Engineer: A tyrosine sits on a helix of the target, proteic killer suppression protein, with arginines and leucines nearby. How does our 75-residue minibinder meet that site?

The target sequence is: MIISITHKGLRQFWENDDPSLLPTAYIEKIRRILYLLNHQSPLRELQLLRRYRLHRLTGNLEDYWSLHITPNYRIIFRIVDDDVHLVNFLDYHNKKSKL

The starting binder is: QDDEEEVALEVAFLKFANENLTAEQKEAGMEVLKNPKLNTEKSLFKAYEEFAEKMGLDKEETIKKIKEFAKEFAQ

Folding the sequences together gives this model.
Amino acid sequence: MIISITHKGLRQFWENDDPSLLPTAYIEKIRRILYLLNHQSPLRELQLLRRYRLHRLTGNLEDYWSLHITPNYRIIFRIVDDDVHLVNFLDYHNKKSKL
Amino acid sequence: QDDEEEVALEVAFLKFANENLTAEQKEAGMEVLKNPKLNTEKSLFKAYEEFAEKMGLDKEETIKKIKEFAKEFAQ
């Protein structure tokens, strides 16, 4: 279940159905990811969806998981006992390195 | 390659399983999604029909519900 969201655009989308701070072309993808993150067994279900490329991060983002949306967009989060924390949306559109 | 339609159908199937299936049937459904050859709309719907038949479910009703769930994310 989603406990906290650190990204303002994701938070207003999740709480108020306001997608105005998110990329319009990917609202359906983001909604599906948020649905699965709020479910009973997020990691088990997300792992089945090979196109999201669920994996753990290292270094300063140790303890985070990453989901691939597009080459430029990621959703990352922490998870404890199926509770999802610190959900963030990363936009690498104008950056060289991606997670 | 944009896989959005296939992912939409996979998430819709998981939503269908969570809302309509027993825990045992859901586990069988999750095994269906492990097959990497299910990578088109046609192959996914064929697998969902075969799954519904195997579980004793109405195939047409199952496909209809999955399609309805796929549309819910488009809003």

Analyst: The binder's first helix runs past that tyrosine, Y35, and the target's R32, L36 and R51. Its second helix meets target R44, E45 and L48, and its fourth reaches target R31. The structures and binding outcomes here are all computational estimates, and none has been measured.

Engineer: Each round makes swaps in the working design, the best binder so far. What about L14->A in helix 1 with K26->R in helix 2?

Analyst: The pair is predicted to be severely deleterious. Binder L14 packs against target E45, and K26 forms a salt bridge with it. The variant has no reliable placement on the target. Arginine keeps the charge, so lost leucine bulk is a plausible cause, though untested alone.

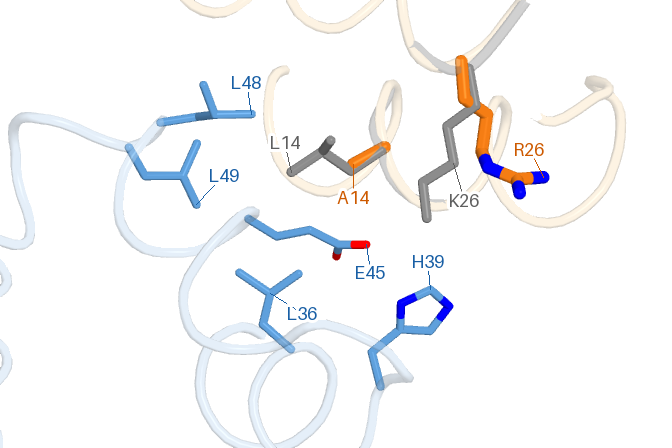
L14->A and K26->R on the earlier pose near target E45, L48 and L49, with old side chains gray, new ones orange and target residues blue. Throughout, dashed lines are the polar contacts of just the one model drawn; the text counts only contacts that most of the models share.

Engineer: And P36->E in a loop, with A74->Y in helix 4?

Analyst: The calculation strongly disfavors them. The original residues only graze target R50 and E28, respectively, and such faint contacts don't explain why the variant finds no dependable binding position.

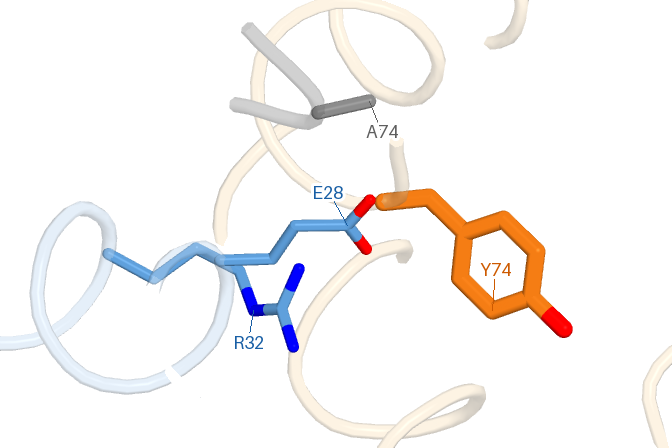
A74->Y on the earlier pose, beside target E28 and R32.

Engineer: What happens with K15->R in helix 1 and L38->W in a loop?

Analyst: They are predicted to be very damaging. Binder K15 rests on target Y35, while L38 has no lasting target contact. The variant cannot be placed with confidence, leaving the cause open.

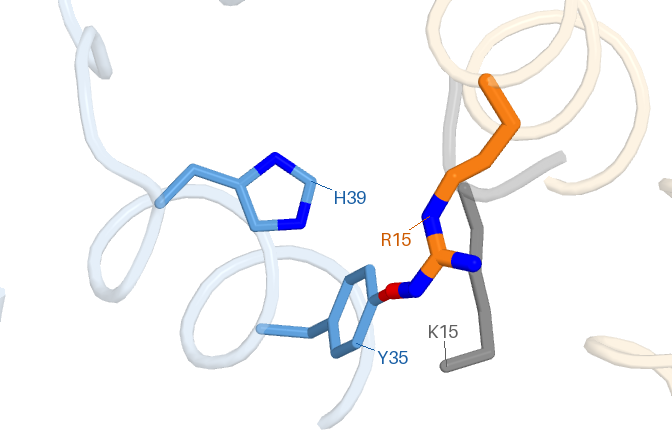
K15->R beside target Y35 and H39.

Engineer: How about V7->D and N18->H, both in helix 1?

Analyst: These are predicted to be highly beneficial, and both enter the working design. Binder V7 packs against target R51 and Y52, whereas aspartate forms a salt bridge with R32 and a hydrogen bond with Y52. Binder N18 hydrogen-bonds to target H39 and E45; histidine bonds to Y35 and E45 and packs against all three. A ring that both packs and hydrogen-bonds plausibly suits this partly aromatic, partly polar patch, but the swaps share the credit.

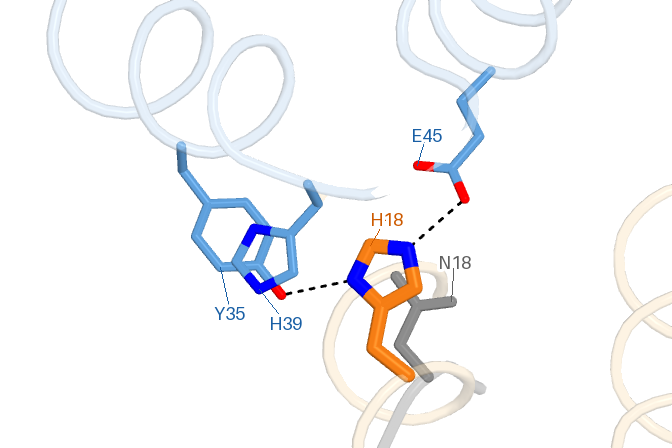
N18->H among target Y35, H39 and E45.

Engineer: What of K26->Y in helix 2 with N35->D in a loop?

Analyst: The change is predicted to be neutral, so the working design stands. Binder K26 now lacks a steady contact, and tyrosine adds a hydrogen bond to target E45, but binder M30 stops packing there, perhaps offsetting it. Binder position 35 has no regular partner either way.

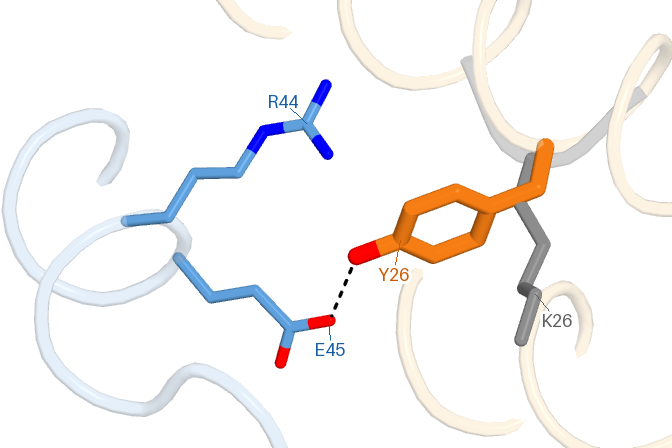
K26->Y near target R44 and E45.

Engineer: And E10->D with K15->R, in helix 1?

Analyst: That combination is disfavored by the calculation. Aspartate retains the packing on target L49 and the salt bridge to R51, and arginine still lies on Y35. Binder M30, however, loses target R44 and E45, so even swaps that preserve charge may shift the fit elsewhere.

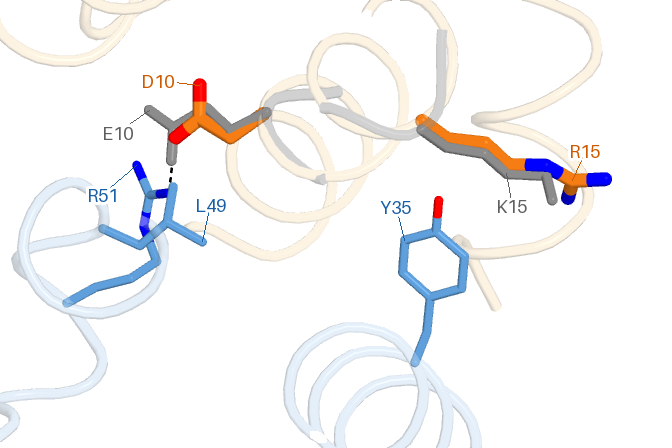
E10->D and K15->R with target Y35, L49 and R51.

Engineer: What about H18->Q in helix 1 and F73->M in helix 4?

Analyst: Substantial damage is predicted. Methionine preserves the phenylalanine's packing on target R32 and Y35. Glutamine merely brushes target H39 and E45, giving up the histidine's hydrogen bonds and its hold on Y35. That suggests position 18 is the greater loss.

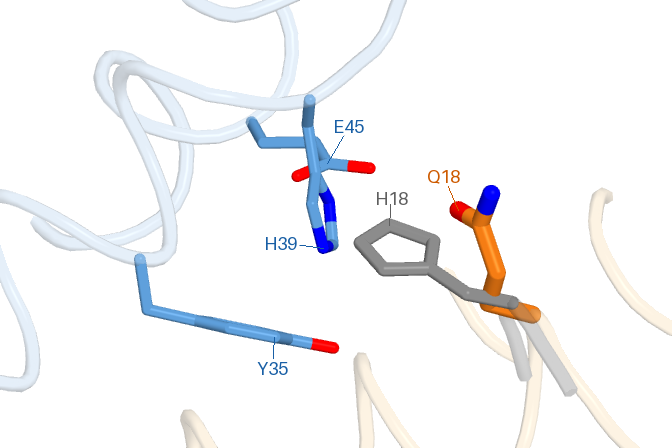
H18->Q facing target Y35, H39 and E45.

Engineer: How do V11->D in helix 1 and Q75->H at the tail fare?

Analyst: They are heavily disfavored, and no credible complex emerges. Binder Q75 hardly reaches target E28, but V11 packs against target R32 and L36. Burying a charge against that leucine is probably costly.

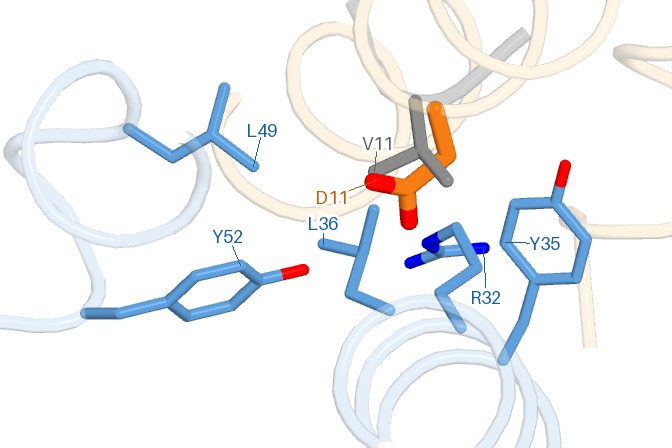
V11->D on the earlier pose, amid target R32, Y35 and L36.

Engineer: And V11->T with F73->W?

Analyst: The prediction is deleterious. Both keep their packing partners, and the tryptophan adds a backbone hydrogen bond to target R32. Yet binder D7 leaves target R32 and Y52 for K29 and R51. A polar group at 11 or a larger ring at 73 may unsettle helix 1.

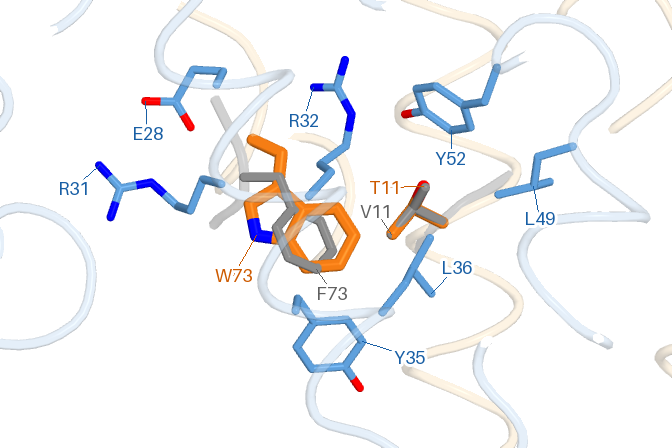
V11->T and F73->W around target R32, Y35 and L36.

Engineer: What about D3->M and E4->Q, early in helix 1?

Analyst: The calculation disfavors them by a wide margin. Methionine still packs on target R51 but cannot form the aspartate's salt bridge, and glutamine loses the glutamate's bridge to R32. Although binder D7 picks up R51, this basic patch seems to need acids at the helix tip.

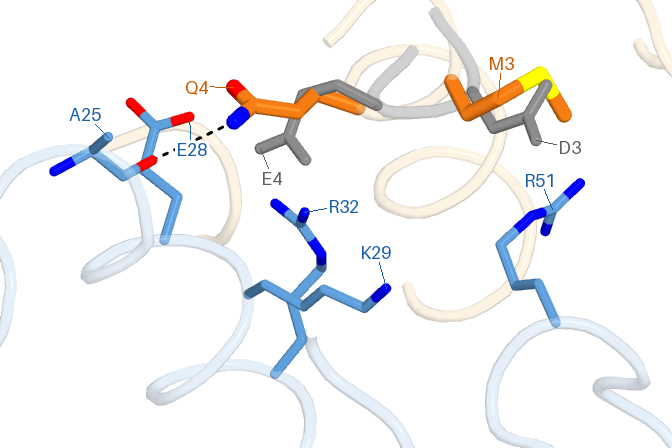
D3->M and E4->Q near target K29, R32 and R51.

Engineer: What follows from K15->E in helix 1 and E27->R in helix 2?

Analyst: They are predicted to be markedly damaging. Position 15 trades packing on target Y35 for a hydrogen bond, while binder H18 loses that tyrosine. Reversing the charge at 27 removes the salt bridge to target R44 and may introduce repulsion.

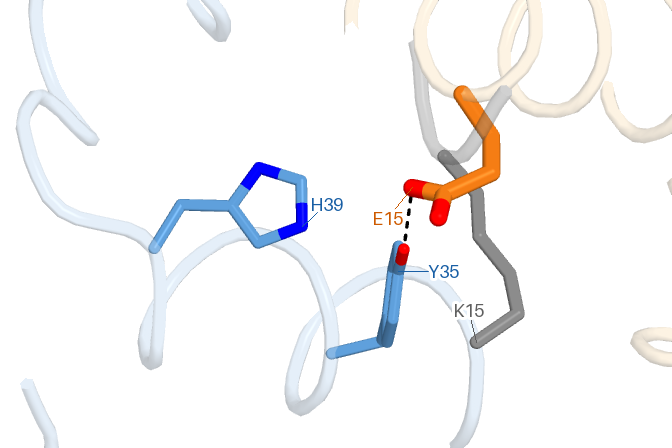
K15->E next to target Y35 and H39.

Engineer: And K15->T with M30->L, in helix 2?

Analyst: This pair is predicted to be deleterious. Threonine lacks the lysine's reach to target Y35 and only skims H39, and binder H18 loses its hydrogen bond to Y35. Methionine spans target R44, E45 and L48, but leucine keeps just L48. Either retreat could matter.

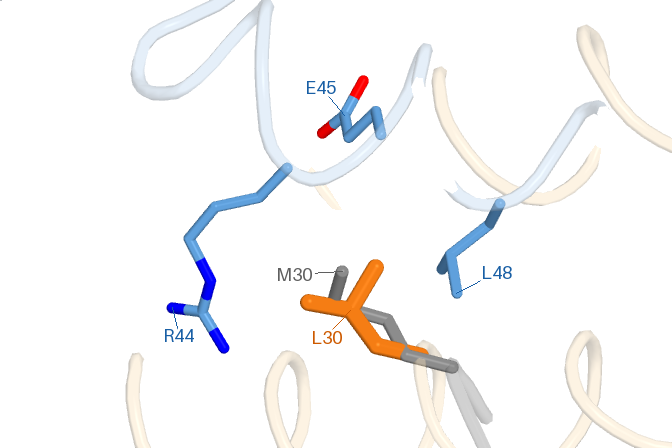
M30->L opposite target R44, E45 and L48.

Engineer: How about D7->L with M30->L?

Analyst: Together they are predicted to be advantageous, and the working design takes both. Position 7 gives up its polar bonds to target R32 and Y52 and packs against L49, R51 and Y52, a surface that plausibly welcomes a nonpolar side chain. Binder L30 contacts target R44 and L48, and binder E4 regains a salt bridge to target K29. Since M30->L also appears in the previous round, its partner swap seems to decide the result.

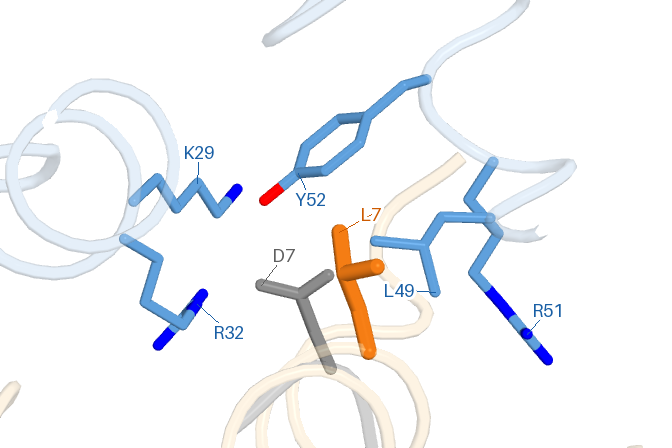
D7->L near target R32, L49, R51 and Y52.

Engineer: What about E4->D and E6->V, in helix 1?

Analyst: The calculation favors them, so both are carried forward. The shorter acid keeps the salt bridge to target R32, loses the one to K29, and remains near the like-charged E28. Valine packs on target R51 as glutamate does. These contacts don't account for the gain.

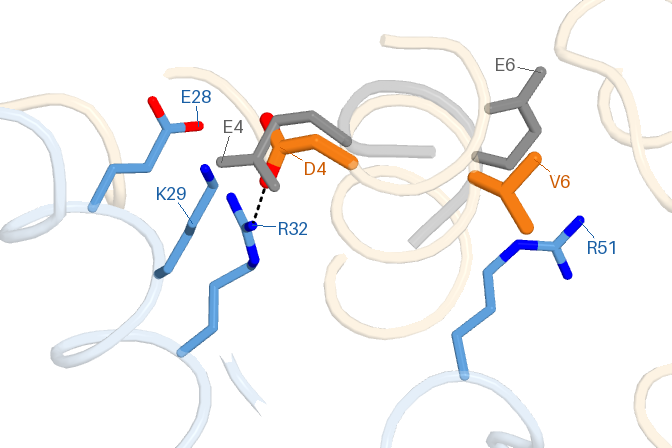
E4->D and E6->V with target E28, K29, R32 and R51.

Engineer: And A8->T in helix 1 with A74->I in helix 4?

Analyst: They are predicted to be damaging. Threonine replaces packing on target R32 with a hydrogen bond, isoleucine scarcely meets target E28 where alanine packs, and binder F73 loses target R31. Branched side chains may crowd these close approaches.

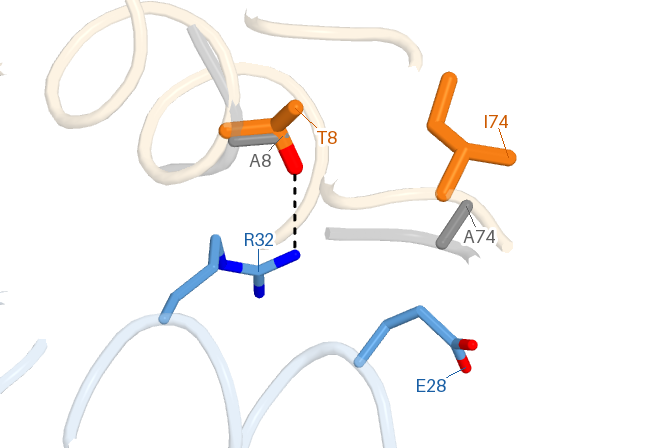
A8->T and A74->I beside target E28 and R32.

Engineer: What happens with K15->W and H18->M?

Analyst: A strongly deleterious effect is predicted, with no trustworthy arrangement of the complex. Both original residues contact target Y35. Methionine cannot reproduce the histidine's hydrogen bonds to target Y35, H39 and E45, and tryptophan may be too bulky.

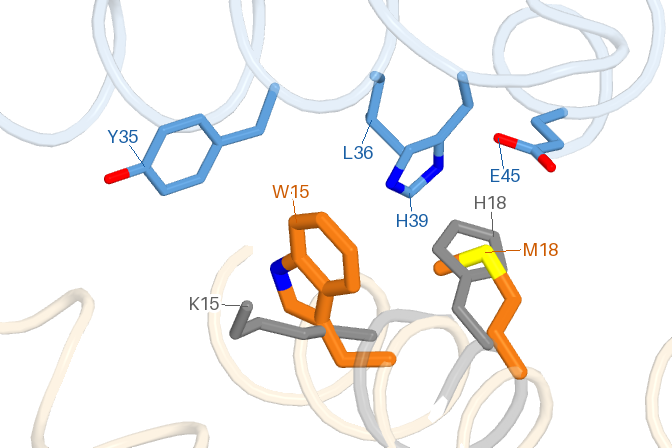
K15->W and H18->M around target Y35, H39 and E45.

Engineer: How about L7->K with E27->Q?

Analyst: The pair is sharply disfavored, and its position on the target is uncertain. Lysine would put a positive charge where leucine packs on target R51 and Y52, while glutamine cannot keep the salt bridge to R44. Both plausibly hurt.

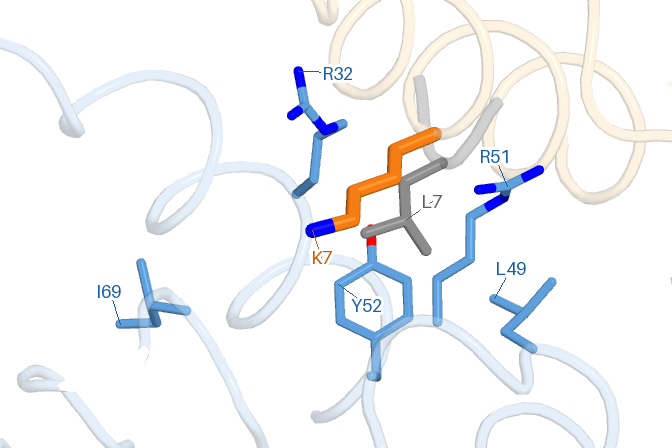
L7->K on the earlier pose, near target R32, R51 and Y52.

Engineer: And V11->M with A74->T?

Analyst: These are predicted to be highly damaging. Methionine still packs on target R32 and L36, but binder D4 and A8 lose R32, and position 74 slips off target E28. The longer side chain may wedge helix 1 away.

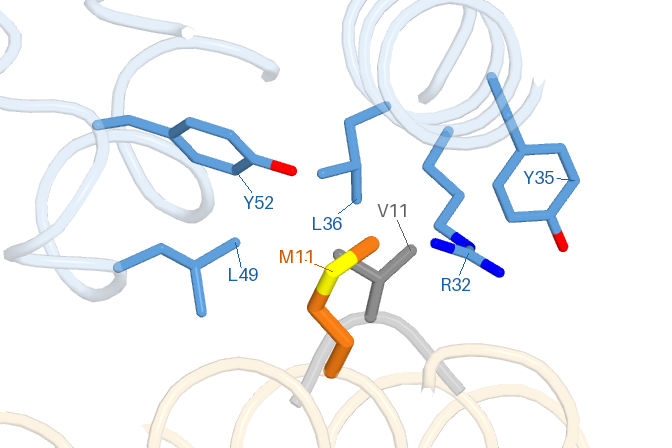
V11->M amid target R32, Y35 and L36.

Engineer: Which design comes out best, and what does this target want?

Analyst: The best carries E4->D, E6->V, V7->L, N18->H and M30->L. The calculation favors it greatly over the start and models its interface confidently.

Its sequence is: QDDDEVLALEVAFLKFAHENLTAEQKEAGLEVLKNPKLNTEKSLFKAYEEFAEKMGLDKEETIKKIKEFAKEFAQ

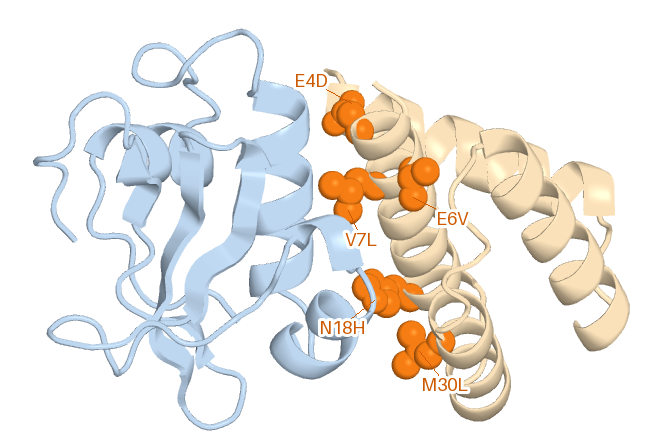
The final complex, with the target pale blue, the binder pale orange and side chains that differ from the start as orange spheres.

Analyst: All swaps come in pairs, so individual preferences are inferred. The predictions favor acids at binder positions 3, 4 and 27, facing target R51, R32 and R44. They favor leucine at 7 against target R51 and Y52, compact valine at 11 against L36, and leucine at 14, with helix 2 covering target L48. Around target Y35, they favor histidine at 18, which also bonds to H39 and E45, supported by binder K15 and F73. They argue against neutralizing those acids, placing positive charge at 7 or 27, making 11 polar or longer, and enlarging the alanines at 8 and 74.